The target was large ribosomal subunit protein uL18 from a Marinimicrobia bacterium.

Target sequence: MSVITKRNQWKNKQSRIAYKINKKLKCPKIIVFRSNKNISVQLIDNVTNSTICSSSSLDKSIAKEIAKSKNKIDKSNIVANDLSKKLKTKKIDQVVFDRSGYRFHGRVKAIADTLRDNGIKI

Starting antibody Fv, with heavy and light chains each numbered sequentially: VH: EVQLVESGGGLVQPGGSLRLSCAASGFSIDESAFHWVRQAPGKGLEWVGALFKFFPPAYNSNLKSRFTISRDTSKNTVYLQMNSLRAEDTAVYYCARRQIGVGYRPADYWGQGTLVTVSS VL: DIQMTQSPSSLSASVGDRVTITCRASESIFDDLSWYQQKPGKAPKLLIYNADSLQSGVPSRFSGSGSGTDFTLTISSLQPEDFATYYCKQDESTALTFGQGTKVEIK

Structure prediction before any mutation:
Amino acid sequence: MSVITKRNQWKNKQSRIAYKINKKLKCPKIIVFRSNKNISVQLIDNVTNSTICSSSSLDKSIAKEIAKSKNKIDKSNIVANDLSKKLKTKKIDQVVFDRSGYRFHGRVKAIADTLRDNGIKI
Amino acid sequence: EVQLVESGGGLVQPGGSLRLSCAASGFSIDESAFHWVRQAPGKGLEWVGALFKFFPPAYNSNLKSRFTISRDTSKNTVYLQMNSLRAEDTAVYYCARRQIGVGYRPADYWGQGTLVTVSS
Amino acid sequence: DIQMTQSPSSLSASVGDRVTITCRASESIFDDLSWYQQKPGKAPKLLIYNADSLQSGVPSRFSGSGSGTDFTLTISSLQPEDFATYYCKQDESTALTFGQGTKVEIK
Repeated sequence: MSVITKRNQWKNKQSRIAYKINKKLKCPKIIVFRSNKNISVQLIDNVTNSTICSSSSLDKSIAKEIAKSKNKIDKSNIVANDLSKKLKTKKIDQVVFDRSGYRFHGRVKAIADTLRDNGIKI
Repeated sequence: EVQLVESGGGLVQPGGSLRLSCAASGFSIDESAFHWVRQAPGKGLEWVGALFKFFPPAYNSNLKSRFTISRDTSKNTVYLQMNSLRAEDTAVYYCARRQIGVGYRPADYWGQGTLVTVSS
Repeated sequence: DIQMTQSPSSLSASVGDRVTITCRASESIFDDLSWYQQKPGKAPKLLIYNADSLQSGVPSRFSGSGSGTDFTLTISSLQPEDFATYYCKQDESTALTFGQGTKVEIK
């Protein structure tokens, strides 16, 4: 067995390990922005920190549904449904949320629950 | 008022097929995720599968080759198609939904169930 | 799939007793756990959601606690109408899973 052959076997193993690590790191992250009357969500590529897609209660495309909303939780569900449509178009079926108890209730939990009910893994 | 009514159960021979229906009223089936759950006589509850608004259905891995979940929006009805039925599929089949839009997941609505008996 | 293990599988108790039922998840489900009551011939009825939140119309003698992997349903003073089978259900993943059930019999 030549030195080149041993080096190639080692590089193939390292490439397989790096592929698995990069695959986990590519799971996009949901960031939620809240104000008294509005809610927005962004899906962020964990590798590039760029926005993949977003939805907001201020978006014109869902303004009709937002105008009919009954409360802040209902607005959150409308925004989450809109994000789910964009995720389907981009074929993204898994996202990551911050699950700390301090921030994982109310409107943030409503967004997460709606995404799960739409079939997105969290 | 929200209601779910299962139907289509009955006696079927092993190897046969049966299609169950879950008729919804008081809301549109396009607004909710739906679950099929079964219970064999004297046994516990077993998840069969789920139908989602945007993504493909999910199934119990032991059943996915034989069971298919679908919907007909014009009839406001969810279906469970069961093929290659076996004696162990004998159960009461329930349809259940989670309420979307109220901020908690487990405002579950359950139907009364429909009995499927697989026997010679 | 997430496995849910309930204990005990059955118990007998007198009216007025404090009854405790436990449920363990094979991995963390945070607080995404529900408790159901089922009487013979009826569909399951939701009692507790999000581990410790009481569903509307459920008597206050029912309470839930726990997070992560270990959860408890408590009936503080058992009533005759509480004869039933109780199930936990995880709500964390798409593949919903139930505990095997706990049958509560009134002496």

Every structure and effect on binding described here was computed, not measured.

The first mutant, light F30D, was predicted to be a severe downgrade to binding. In CDR-L1, light F30 had rested against target R99, and with aspartate the complex could not be modelled reliably. Although aspartate can pair with arginine, the broad aromatic face probably suited this site better than a short acid.

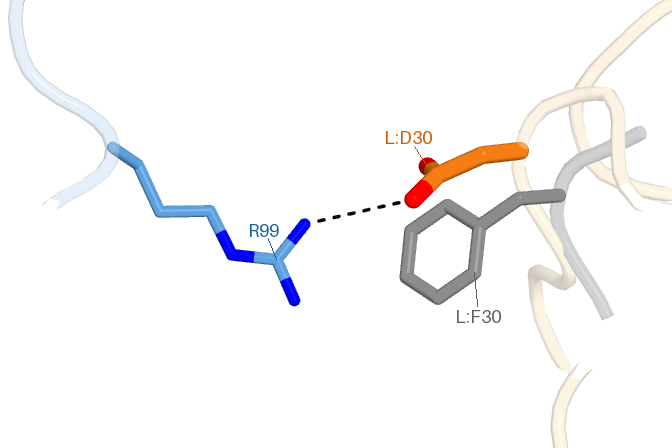
Light F30D beside target R99, with the old side chain in gray, the new one in orange and target residues in blue. Each close-up shows one of several predicted models, with close polar atoms joined by dashes; the description keeps to bonds found in a majority of the models.

Heavy V102N was expected to leave complex formation largely unaffected. This CDR-H3 valine had only grazed target N77, whereas asparagine lay against target I73 and D74, and light N50 gained a hydrogen bond to target K109. The new contacts brought no clear benefit, and the starting antibody remained the best design so far.

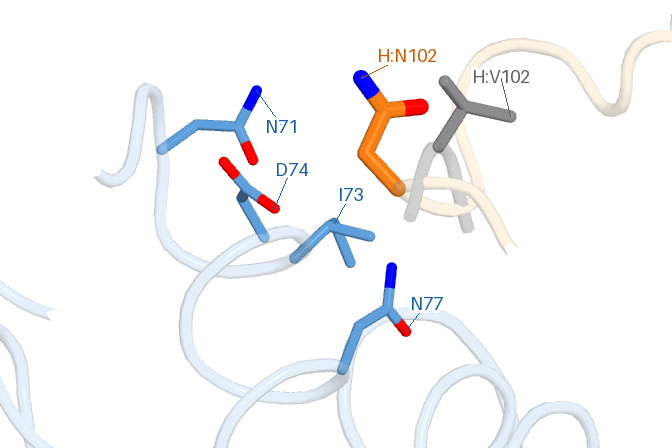
Heavy V102N with target N71, I73, D74 and N77.

With heavy A33Y + heavy F54E, the best design so far was predicted to remain much the better binder. Heavy A33 in CDR-H1 had touched target D117, while heavy F54 in CDR-H2 had covered helical target residues S84, K85 and N118 and made a backbone hydrogen bond to K88. The mutant had no dependable placement. Crowding by tyrosine or loss of the nonpolar ring could have been responsible.

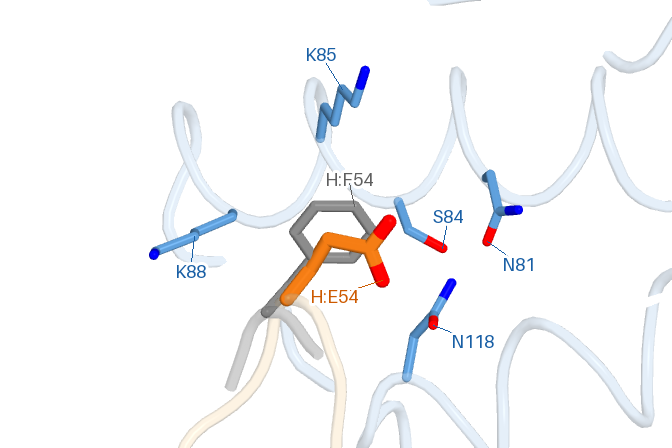
Heavy F54E, overlaid on the earlier design's pose, with target N81, S84, K85, K88 and N118.

Heavy F55D + heavy V102F greatly weakened the predicted interaction, leaving no credible bound arrangement. Heavy F55 in CDR-H2 had nestled among target K88, I92, D93, G119 and I120, its backbone bonded to that of N118. Aspartate would put a charge beside the isoleucines and another acid, making it the more plausible cause, although added bulk at the peripheral heavy 102 could not be excluded.

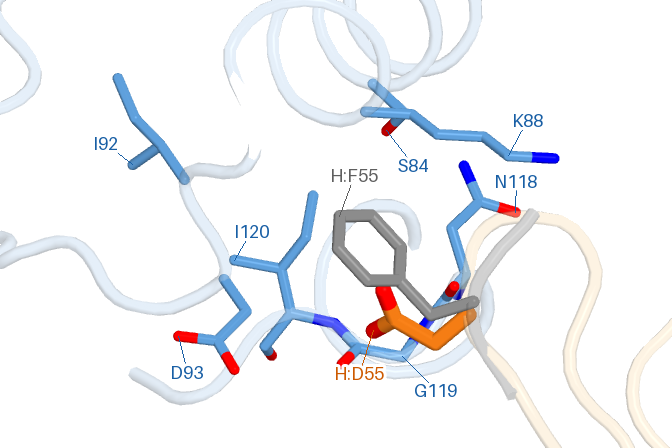
Heavy F55D, overlaid on the earlier design's pose, with target S84, K88, I92, D93, N118, G119 and I120.

The model suggested that heavy A33P hardly affected recognition of the target. Proline met target D117 as alanine had, although heavy F55 lost its backbone hydrogen bond to target N118. A compact residue appeared to be tolerated, but the edit was not kept.

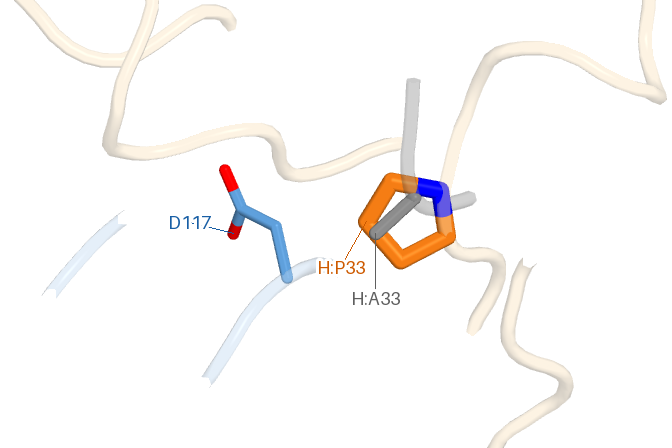
Heavy A33P next to target D117.

Light T94Y was predicted to improve binding. Threonine at this CDR-L3 position had made no lasting contact, whereas tyrosine lay along target loop residues G119, I120 and K121. Its longer, flat side chain presumably covered backbone and aliphatic surface beyond threonine's reach. This mutant became the best design so far.

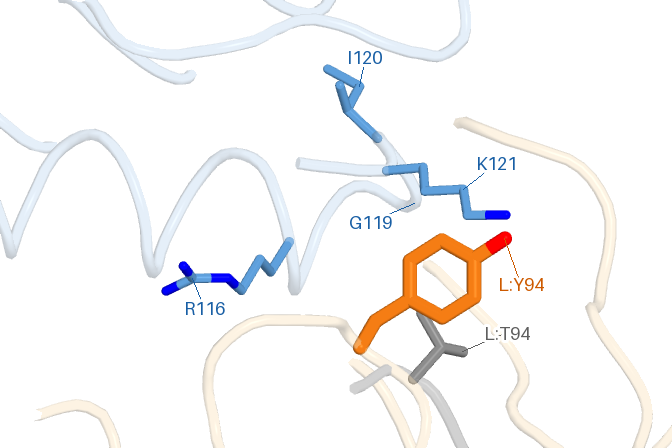
Light T94Y with target R116, G119, I120 and K121.

Heavy I100F was best regarded as a neutral edit for predicted binding. Isoleucine and phenylalanine both leaned on target D117 from CDR-H3. The larger ring found no additional partner, which may explain the lack of gain, and isoleucine was retained.

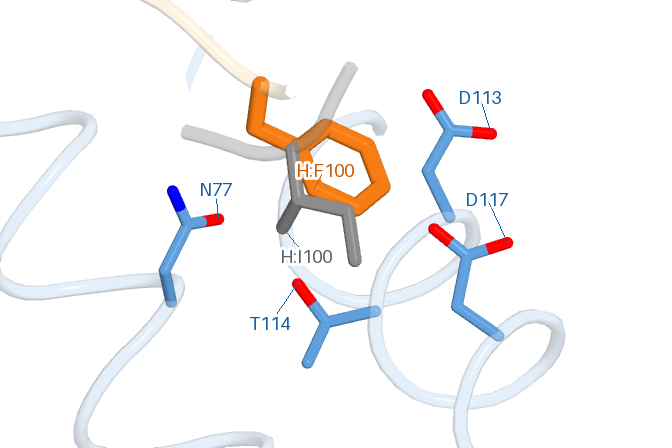
Heavy I100F with target N77, D113, T114 and D117.

Heavy F55K + heavy G101Y + light Y94M was expected to disfavor complex formation strongly, and no trustworthy pose emerged. The mutant removed both the heavy F55 ring from its niche around target L87, I92 and I120 and the light Y94 ring from target G119 to K121. It also enlarged a CDR-H3 glycine that had skimmed target N77. The effects were inseparable, but both mutants with a charge at heavy 55 had fared badly, consistent with a need for nonpolar bulk.

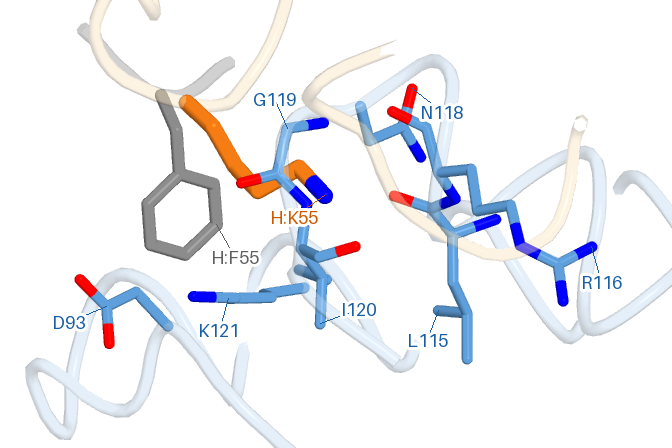
Heavy F55K, overlaid on the earlier design's pose, with target D93, L115, R116, N118, G119, I120 and K121.

With light E92Y + light S93N, the best design so far was outperformed as a predicted binder, and both CDR-L3 edits were carried forward. Light E92 had formed salt bridges with target R99 and R116. Tyrosine gave these up, kept the backbone hydrogen bond to R116 and settled against R99 and I122. Light N93 brushed target R116, as serine had, and also I122. Elsewhere, heavy I100 reached target D113 and heavy R98 lost a salt bridge to target D117. Covering surface may have been worth more than exposed charge pairs, though neither edit was tested alone.

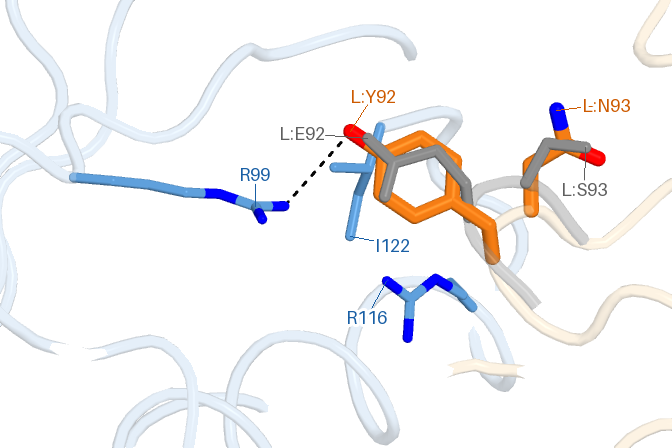
Light E92Y + light S93N with target R99, R116 and I122.

Light E27Q + light N93Q left the modelled interaction essentially alone and was not adopted. The CDR-L1 edit removed a faint contact with target K24, while light Q93 still skimmed target R116 but no longer I122. Light Y92 also left I122, whereas light D31 gained a salt bridge to target K109 and light N50 came against the same lysine. Both edited positions seemed peripheral.

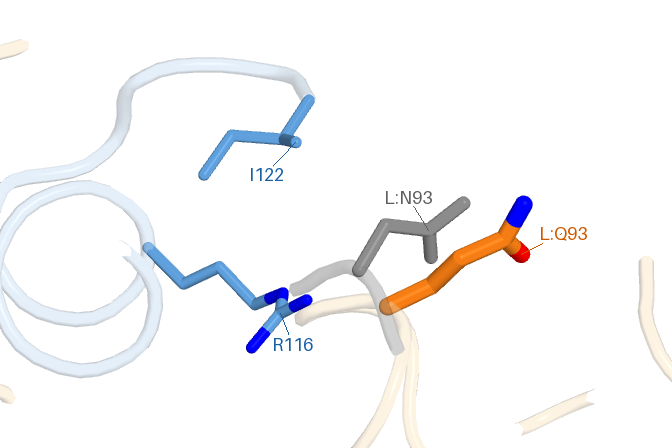
Light N93Q with target R116 and I122.

The model suggested that heavy A33P + heavy F52L greatly hindered recognition. In CDR-H2, heavy F52 had spanned target N118 and G119, but leucine reached only G119. Proline still touched target D117 but lacked the backbone hydrogen bond that alanine made in the best design so far. Since heavy A33P alone had been tolerated, loss of the ring was the likelier cause, although that earlier test used a different background.

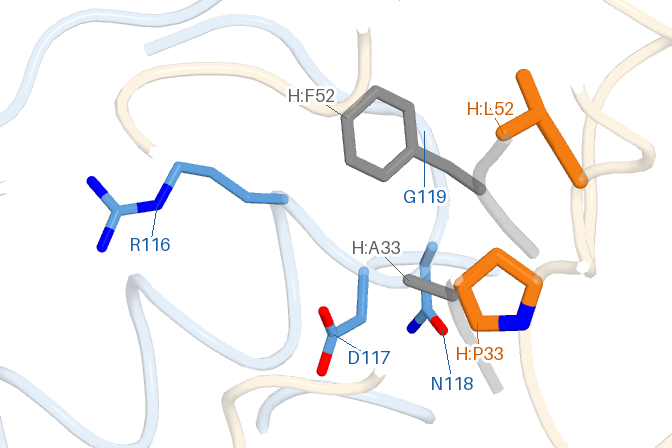
Heavy F52L + heavy A33P with target R116, D117, N118 and G119.

Heavy E31R + heavy I100L + light Y94K was predicted to impair binding. Heavy R31 in CDR-H1 lost glutamate's marginal contact with target D117, and heavy L100 kept target D113 but not D117. Light K94 touched target G119 and bonded to its backbone, yet abandoned I120 and K121. The bond from heavy A33 to target D117 and the contact of light Y92 with target I122 also vanished. Lysine plausibly covered the loop less well than tyrosine, but the losses were too widespread to assign to one edit.

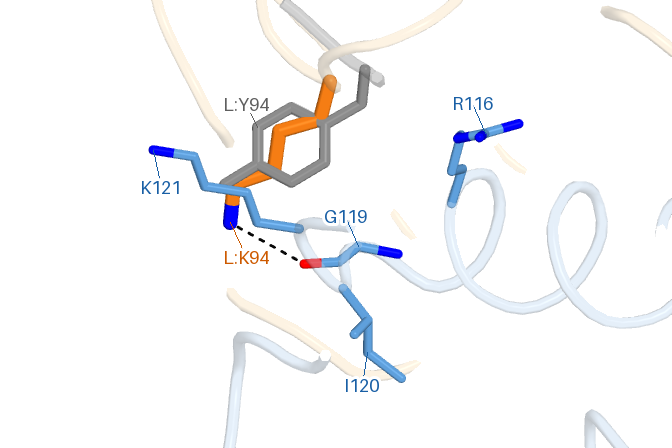
Light Y94K with target R116, G119, I120 and K121.

Light Y92R + light Y94F amounted to a downgrade in predicted binding. Light F94 preserved tyrosine's contacts with target G119, I120 and K121. Light R92 kept the backbone bond to target R116 but exchanged R99 and I122 for F104. Heavy R98 regained its salt bridge to target D117, while heavy A33 lost its bond to D117 and heavy I100 left target D113. Placing a positive charge near the target's arginines was the more likely fault, although the missing hydroxyl at light 94 may have contributed.

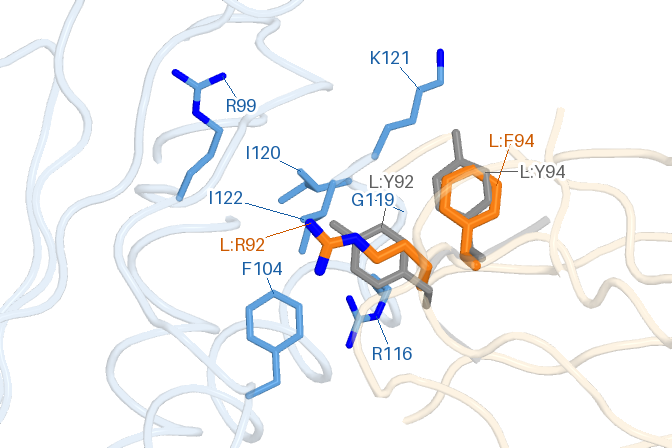
Light Y94F + light Y92R with target R99, F104, R116, G119, I120, K121 and I122.

Heavy F54I + heavy R105L + light D91F was expected to favor complex formation, and all three edits were kept. Heavy I54 retained target S84, N118 and the backbone bond to K88, now resting against K88 instead of K85. Light F91 in CDR-L3 made a backbone hydrogen bond to target R116, which aspartate had only grazed. Heavy 105 in CDR-H3 had no persistent contact before or after. Heavy K53 came against target D117 and heavy R98 recovered its salt bridge there, while heavy I100 and Y104 left target D113 and G106, respectively. The loops may have seated better, but no single edit could be credited.

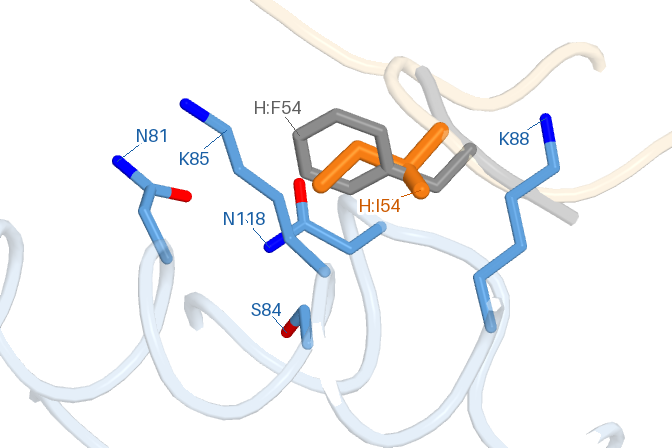
Heavy F54I with target N81, S84, K85, K88 and N118.

This mutant was the best design overall, with a confidently modelled interface and far better predicted binding than the start. It carried heavy F54I + heavy R105L + light D91F + light E92Y + light S93N + light T94Y.

Final sequence: VH: EVQLVESGGGLVQPGGSLRLSCAASGFSIDESAFHWVRQAPGKGLEWVGALFKIFPPAYNSNLKSRFTISRDTSKNTVYLQMNSLRAEDTAVYYCARRQIGVGYLPADYWGQGTLVTVSS VL: DIQMTQSPSSLSASVGDRVTITCRASESIFDDLSWYQQKPGKAPKLLIYNADSLQSGVPSRFSGSGSGTDFTLTISSLQPEDFATYYCKQFYNYALTFGQGTKVEIK

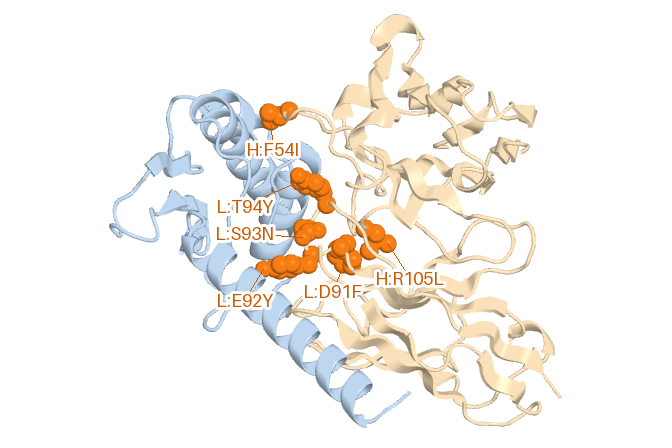
The final complex, with the target in pale blue, the binder in pale orange and side chains that differ from the start as orange spheres.

The predictions favored a binder that covered target R116 to I122 from both chains. On the heavy chain, this meant aromatic rings at 52 and 55, a nonpolar residue at 54 against the S84 to K88 helix, and a compact residue at 33 beside target D117. On the light chain, it meant phenylalanine at 30 against target R99 and tyrosines at 92 and 94 along the target's terminal loop, with light T94Y the only gain isolated to one edit. Backbone hydrogen bonds from light 91 and 92 to target R116 accompanied this packing, as did salt bridges from heavy R98 to target D117 and from light D32 to target K109 and R116, although the value of those bridges was not tested directly.

The predictions argued against trading these rings for charged residues, most clearly at light 30 and, on evidence from combined edits, at heavy 54 and 55 and light 92 and 94. Leucine at heavy 52 and a bulky residue at heavy 33 were also suspect. Despite the target's many basic residues, the predictions favored close nonpolar coverage over simply adding opposite charge.